The target was the tail assembly chaperone gp38 from Yersinia, possibly a single domain of it.

Target sequence: MKINILDKNGFYVEDHVEGELPTYWTKDLVGNGYYKAQYQEANIDVDTGEWTGGTWVETSGPSLDDLNRAKQQFNDDSIIKKNQMINDASTRISILNDRIEIGEERQDELLEWKLYRIALDDIDISIIPIVWPVIPSR

Starting binder sequence: QSIREEAFMYFLFYIKEFEKDEGFEVDFDDFNDLFDFFYEEFKEGINPKELRRNLREKYREIKEARRRQ

Computed backbone of the complex, before any changes:
Amino acid sequence: MKINILDKNGFYVEDHVEGELPTYWTKDLVGNGYYKAQYQEANIDVDTGEWTGGTWVETSGPSLDDLNRAKQQFNDDSIIKKNQMINDASTRISILNDRIEIGEERQDELLEWKLYRIALDDIDISIIPIVWPVIPSR
Amino acid sequence: QSIREEAFMYFLFYIKEFEKDEGFEVDFDDFNDLFDFFYEEFKEGINPKELRRNLREKYREIKEARRRQ
Repeated sequence: MKINILDKNGFYVEDHVEGELPTYWTKDLVGNGYYKAQYQEANIDVDTGEWTGGTWVETSGPSLDDLNRAKQQFNDDSIIKKNQMINDASTRISILNDRIEIGEERQDELLEWKLYRIALDDIDISIIPIVWPVIPSR
Repeated sequence: QSIREEAFMYFLFYIKEFEKDEGFEVDFDDFNDLFDFFYEEFKEGINPKELRRNLREKYREIKEARRRQ
């Protein structure tokens, strides 16, 4: 049977599905949609540690620090992705140049990859939304 | 800080949480579609609890659609 573990003040800690019962717990599962949920106004059975008849309340939204961390992570990830895609394009362009040098007709494909790499270089990750160019199919 | 930038910061926080919780990373097009959906509700002043819940429902719809492909 799935239950929710509570701390001594009724805050949601984690789900519990097996093993011995924790000190404080409830069968009234919190579900989704909460950042920091507290089970308020419950009756507490001192013998079992079970909390019943309460109401889940959102006690906090994401802090400014949480929001800034999420944005910083997005910026860091976007820079890494941009660089990886540029590097991959550069490798493809290098190989295509070699094939053209030995007589293969790859000029259209080379142009597509060069345009793609230029589009990547032009991306300003500070502009929302970021529109990533479509990778050439060839 | 514009209202669009503020909305994006909340959106990023929620999407990262959903991806961590449910193990499904949205692609670029779905990411932008989800933000457009979220931003329209954010502009209308939908309360934060409903904003997050509605975003998760839309995210789950995309997740289920991609699993059938």

All structures were computed models, and the binding outcomes were predicted from them rather than measured.

The first variant combined M9->G and R52->K in the binder. M9, in helix 1, had packed against target L67, N68 and K71, while R52, in helix 3, had no steady contact. Predicted affinity declined from the baseline, the starting design. K52 hydrogen-bonded to target Y35, but G9 only grazed L67 and K71. Glycine may have loosened the helix while offering nothing in place of methionine's contacts.

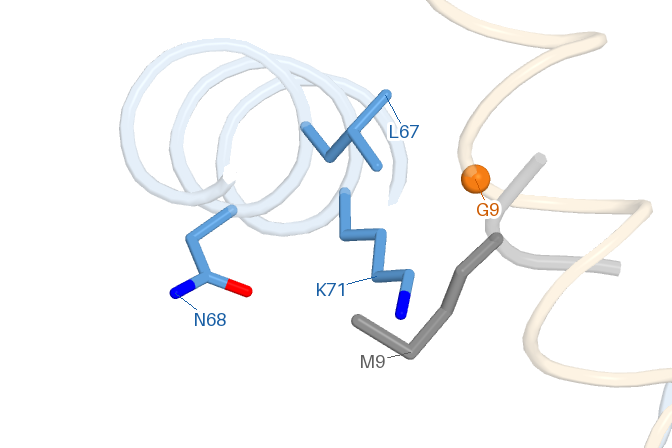
M9->G near target L67, N68 and K71, with the old side chain gray, the new one orange and target residues blue. These views use one predicted model apiece and draw its polar contacts as dashes; the text counts only contacts that most of the models share.

The next variant carried L12->Y and K16->R. L12 had rested on target A70, K71 and F74, and K16 had just reached target D77. Modelled affinity stood below that of the baseline. Y12 hydrogen-bonded to D77 and R16 formed a salt bridge with it, but position 12 no longer packed on K71. The polar gains apparently did not make up for leucine's fit.

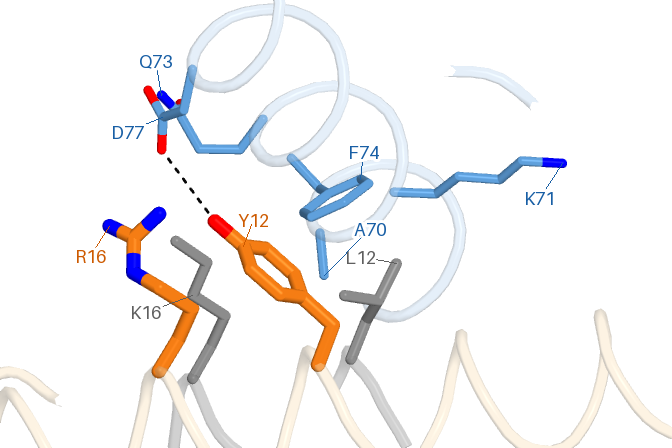
L12->Y and K16->R beside target A70, K71, F74 and D77.

F8->R and F13->M replaced aromatic residues in helix 1. F8 had contacted target F74 and I128, and F13 had contacted target Y35, P62 and D66. The pair was predicted to disfavor binding strongly. No reliable binding orientation emerged. Placing a charge against a hydrophobic patch was a plausible cause, though the loss of either ring could have contributed.

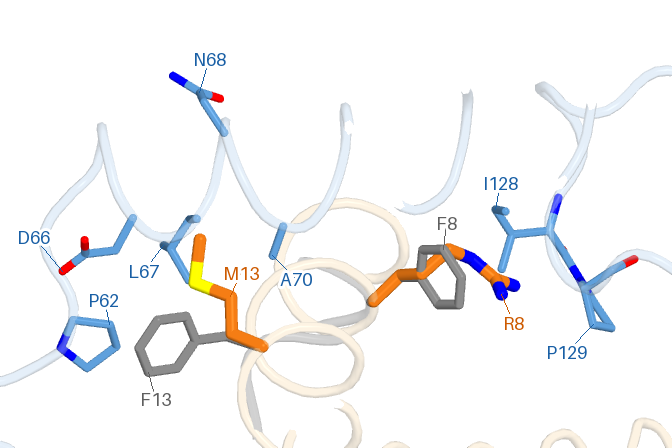
F8->R and F13->M, laid onto the earlier design's pose, near target P62, D66, L67 and I128.

In helix 2, F31->W and F35->Y altered residues that had packed on target F74 and I128, respectively. The result was weaker predicted binding. Both new rings kept those partners, although binder R4 lost its hydrogen bond to the I128 backbone. Larger, more polar rings may have suited this nonpolar surface less well.

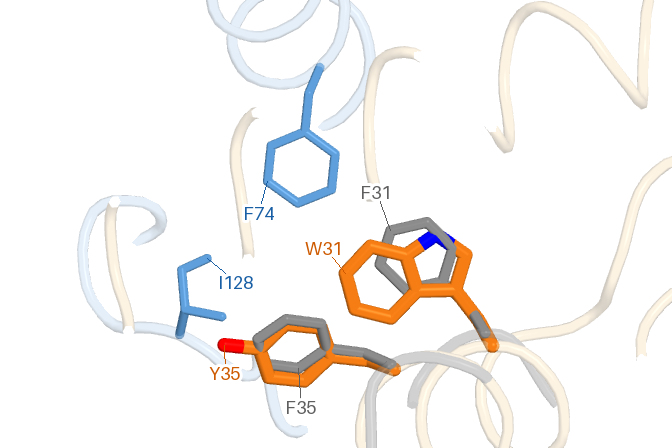
F31->W and F35->Y at target F74 and I128, with the old binder laid onto the new pose.

I3->L was paired with F28->D. I3 had no regular target contact, whereas F28, in helix 2, had lain against target K81 and W132. Computed affinity improved, and this variant became the baseline. D28 formed a salt bridge with K81 while still touching W132, and binder Y14 gained packing on target P62. Since L3 remained off the interface, charge pairing was the likelier explanation, though it was not tested alone.

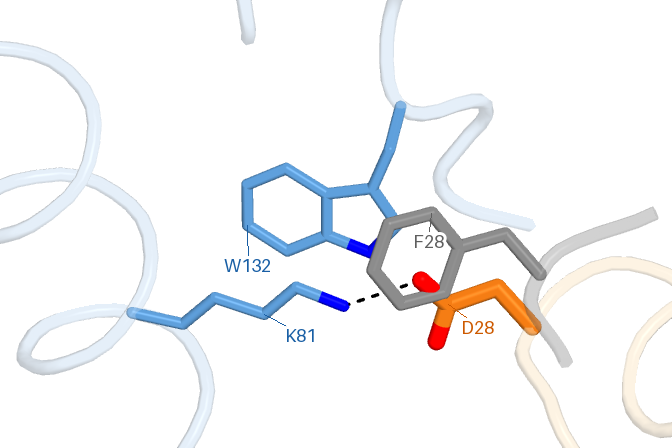
F28->D next to target K81 and W132.

F8->M and Y10->V followed. F8 had packed on target F74 and I128, and Y10 on target P62 and L67. Predicted affinity fell far below the baseline, and the binder could not be placed with confidence. Both substitutes were hydrophobic, suggesting that ring size and shape also mattered. Valine's low helix propensity may have added to the cost.

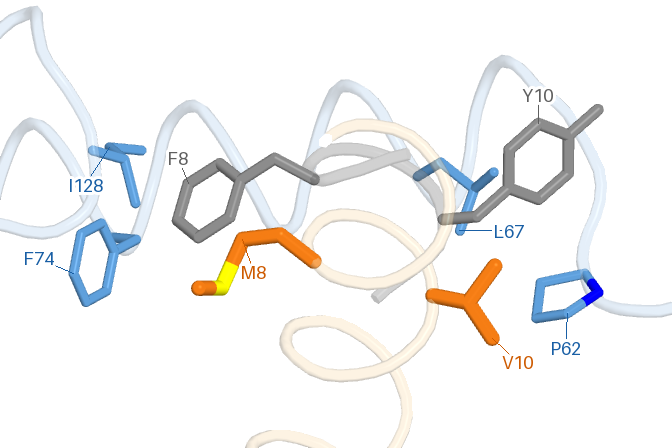
F8->M and Y10->V with target P62, L67, F74 and I128.

E5->Q and F31->M changed a glutamate salt-bridged to target K71 and a ring resting on target F74. Applied to the baseline, they disfavored binding in the model. Q5 instead hydrogen-bonded to the backbone of target S126 and packed on I128, while M31 held no lasting contact. Losing the charge pair, the aromatic packing or both could have been responsible.

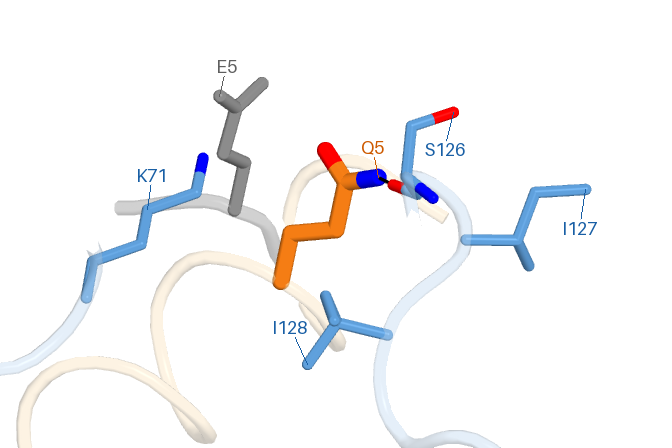
E5->Q near target K71, S126 and I128.

Another variant joined F31->Y to R52->H. F31 had contacted target F74, and in this baseline R52 had packed on target G33 and Y35 and hydrogen-bonded to the G33 backbone. Binding was expected to weaken. Y31 stayed on F74, but H52 lost steady contact with the target. Histidine was perhaps too short to reach the loop, and tyrosine's hydroxyl brought no evident benefit.

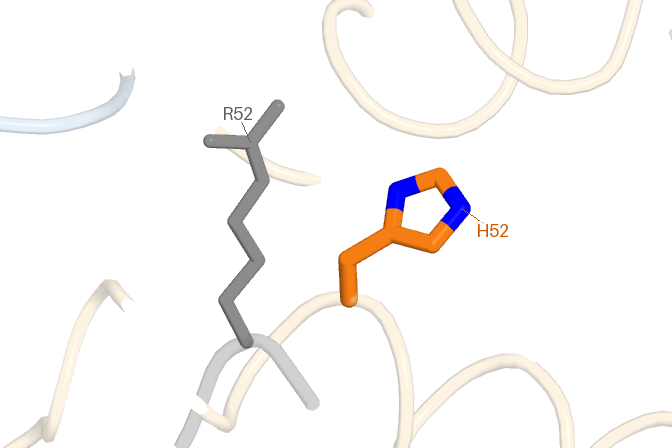
R52->H, with the old binder laid onto the new pose and no target residue close enough to be drawn.

L12->F came with E22->T. L12 had sat against target A70, K71 and F74, while E22 lacked a steady partner. Predicted affinity dropped relative to the baseline. T22 likewise made no steady contact. F12 exchanged K71 for target Q73, and binder E5 lost its salt bridge to K71. As with tyrosine, a ring seemed to fit this site less well than leucine.

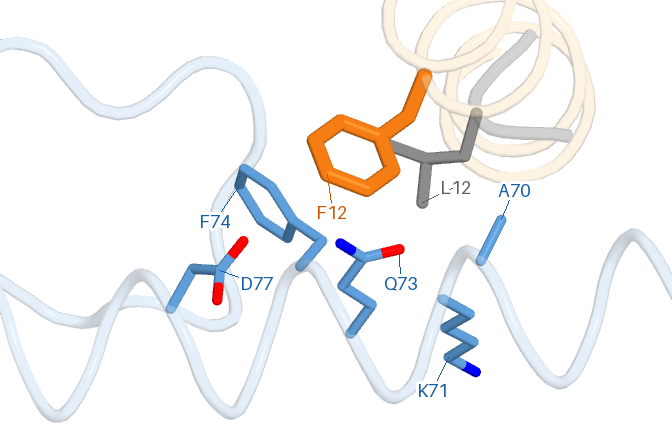
L12->F among target A70, K71, Q73, F74 and D77.

R4->K and K49->V were made together. R4 had hydrogen-bonded to the backbone of target I128, and K49, in helix 3, had no consistent contact in this baseline. Modelled affinity rose above that of the baseline, and both mutations were carried forward. K4 kept the hydrogen bond and also packed on I128, while V49 packed on target E58. The added packing may have outweighed the loss of binder E5's salt bridge to target K71.

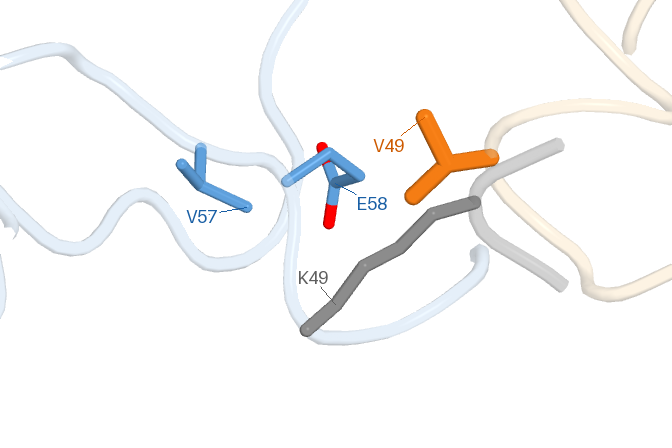
K49->V beside target V57 and E58.

F13->L and D28->A were then combined. F13 had contacted target Y35, P62 and D66, and D28 had paired with target K81 and touched W132. They were predicted to disfavor binding sharply. L13 retained its partners and added target L67 and A70, but A28 lost the salt bridge and scarcely reached W132. The missing carboxylate was a likely cost, although leucine may also have been a poor substitute for the ring.

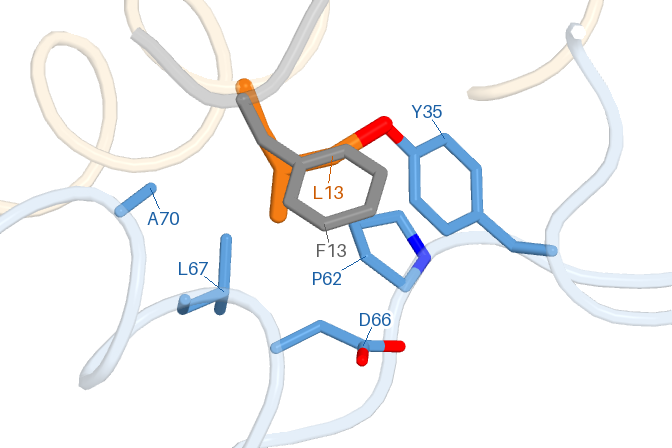
F13->L against target Y35, P62, D66, L67 and A70.

L12->I and F13->R altered adjacent residues, which had packed on target A70, K71 and F74 and on target Y35, P62 and D66, respectively. The modelled complex bound more weakly. I12 kept leucine's partners, and R13 hydrogen-bonded to Y35 and packed on Y35, P62, L67 and A70. The contacts did not explain the decline; isoleucine's branching or a partly buried charge might have.

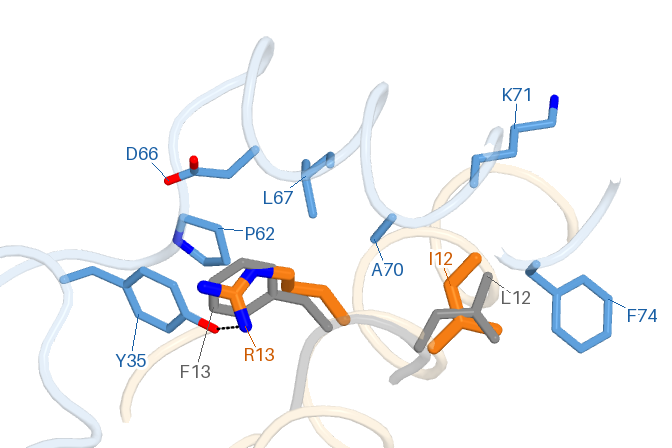
L12->I and F13->R facing target Y35, P62, L67, A70, K71 and F74.

F13->M returned, now with V49->I. F13 had rested on target Y35, P62 and D66, and V49 on target E58. Computed affinity declined from the baseline. I49 still touched E58, while M13 gained target L67 and A70 but left Y35. A flexible chain probably matched this surface less well than a ring. The milder decline also pointed to F8->R in the earlier pairing, although the backgrounds differed.

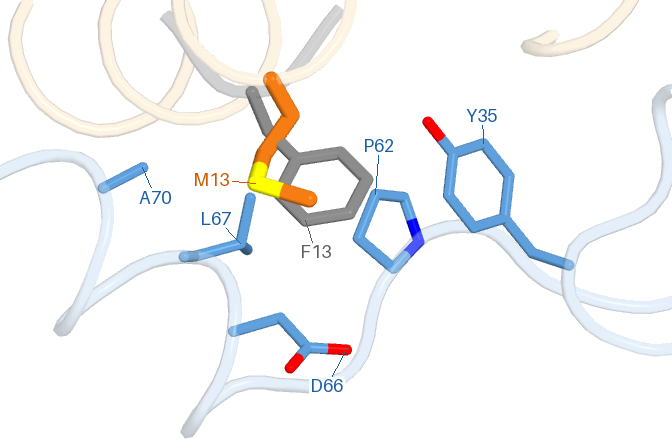
F13->M near target Y35, P62, D66, L67 and A70.

M9->D and R52->Y replaced a methionine packed on target L67, N68 and K71 and an arginine hydrogen-bonded to the target G33 backbone. Predicted affinity exceeded that of the baseline, which this variant replaced. D9 formed a salt bridge with K71, Y52 packed on target N32 and G33, and binder R53 gained a hydrogen bond to that N32 backbone. Unlike glycine, aspartate supplied a new interaction at position 9, but the gain could have come from either site.

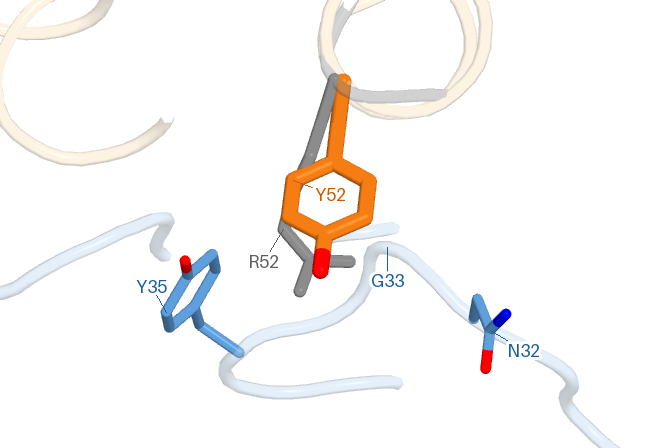
R52->Y at target N32, G33 and Y35, with the old binder laid onto the new pose.

Y10->L was tested with R53->F. Y10 had packed on target P62 and L67, and R53 had bonded to the backbone of target N32. In the model, the pair heavily disfavored binding. L10 retained only P62, F53 merely brushed N32, and binder L12, F13 and V49 also lost some packing. Leucine presumably covered too little surface, and phenylalanine's side chain could not donate a hydrogen bond.

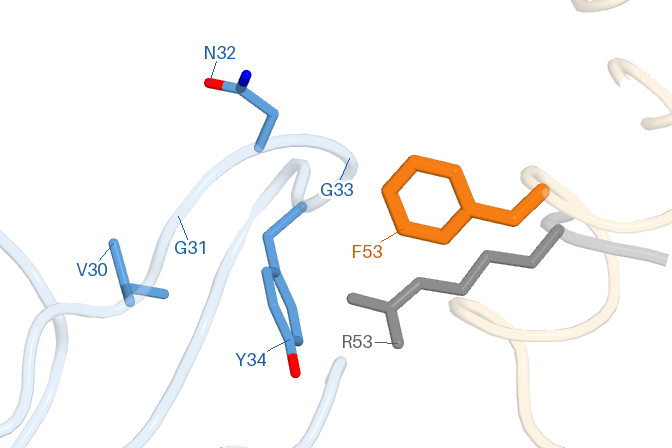
R53->F along the target loop from V30 to Y34.

F8->L and D28->G changed the ring contacting target F74 and I128 and the aspartate contacting target K81 and W132. Much weaker binding was predicted. L8 kept only I128, G28 had no stable contact, and binder N32 lost its hydrogen bond to the target I130 backbone. The smaller residues probably weakened the hold of both helices, consistent with earlier results at these positions.

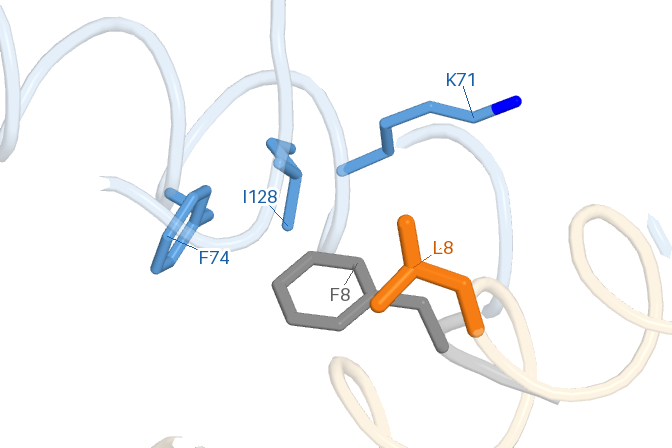
F8->L near target K71, F74 and I128.

E5->K was combined with L12->F. E5 had by then only skimmed target I128, while L12 packed on target A70, K71 and F74. Predicted affinity declined steeply from the baseline. K5 hardly reached target S126, F12 lost K71, and binder F31 came away from F74. The ring again seemed ill-fitted, and lysine may have added repulsion near K71.

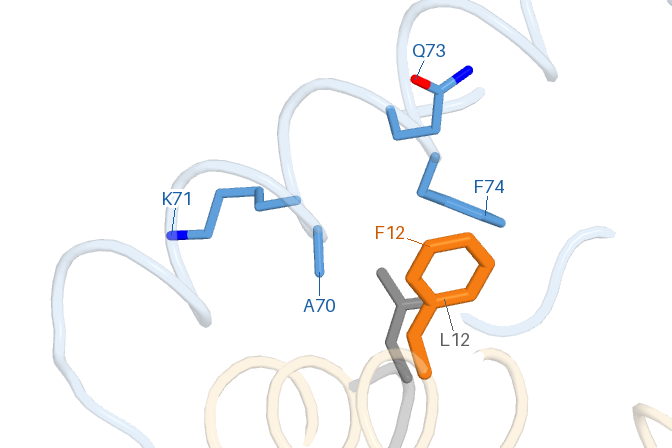
L12->F beside target A70, K71, Q73 and F74.

The best design overall carried I3->L, R4->K, M9->D, F28->D, K49->V and R52->Y. It was predicted to bind far better than the starting design, with a confidently modelled interface.

Final binder sequence: QSLKEEAFDYFLFYIKEFEKDEGFEVDDDDFNDLFDFFYEEFKEGINPVELYRNLREKYREIKEARRRQ

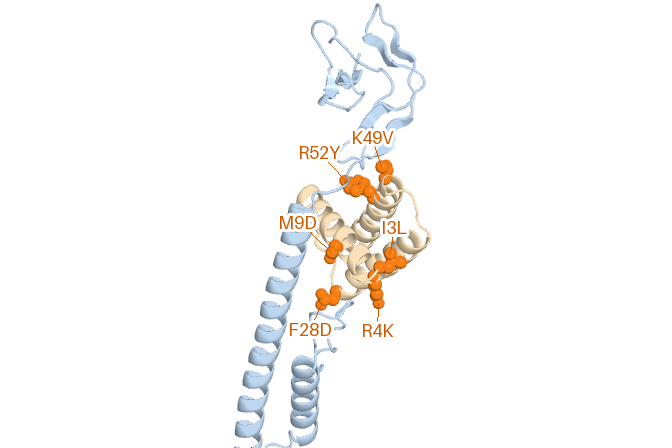
The final complex, with the target pale blue, the binder pale orange and side chains that differ from the start as orange spheres.

Because mutations came in pairs, preferences at single positions remained inferences. The predictions favored a largely aromatic core on the binder: F8, F31 and F35 over target F74 and I128, and Y10, F13 and Y14 across target Y35, P62 and L67. Leucine suited position 12, against target A70, K71 and F74.

Around this core, they favored aspartates at binder positions 9 and 28, opposite target K71 and K81, and K4 packed on target I128. Binder V49, Y52 and R53 engaged the target loop from N32 to Y34, while binder E17 and N32 hydrogen-bonded to target Y35 and the I130 backbone, respectively.

The predictions argued against non-aromatic residues at binder positions 8, 10 and 13, rings at 12, any tested replacement of E5 or F31, glycine at 9 or 28, and removal of the D28 carboxylate or the R53 hydrogen bond. New polar contacts did not in themselves raise predicted affinity when the core packing was altered.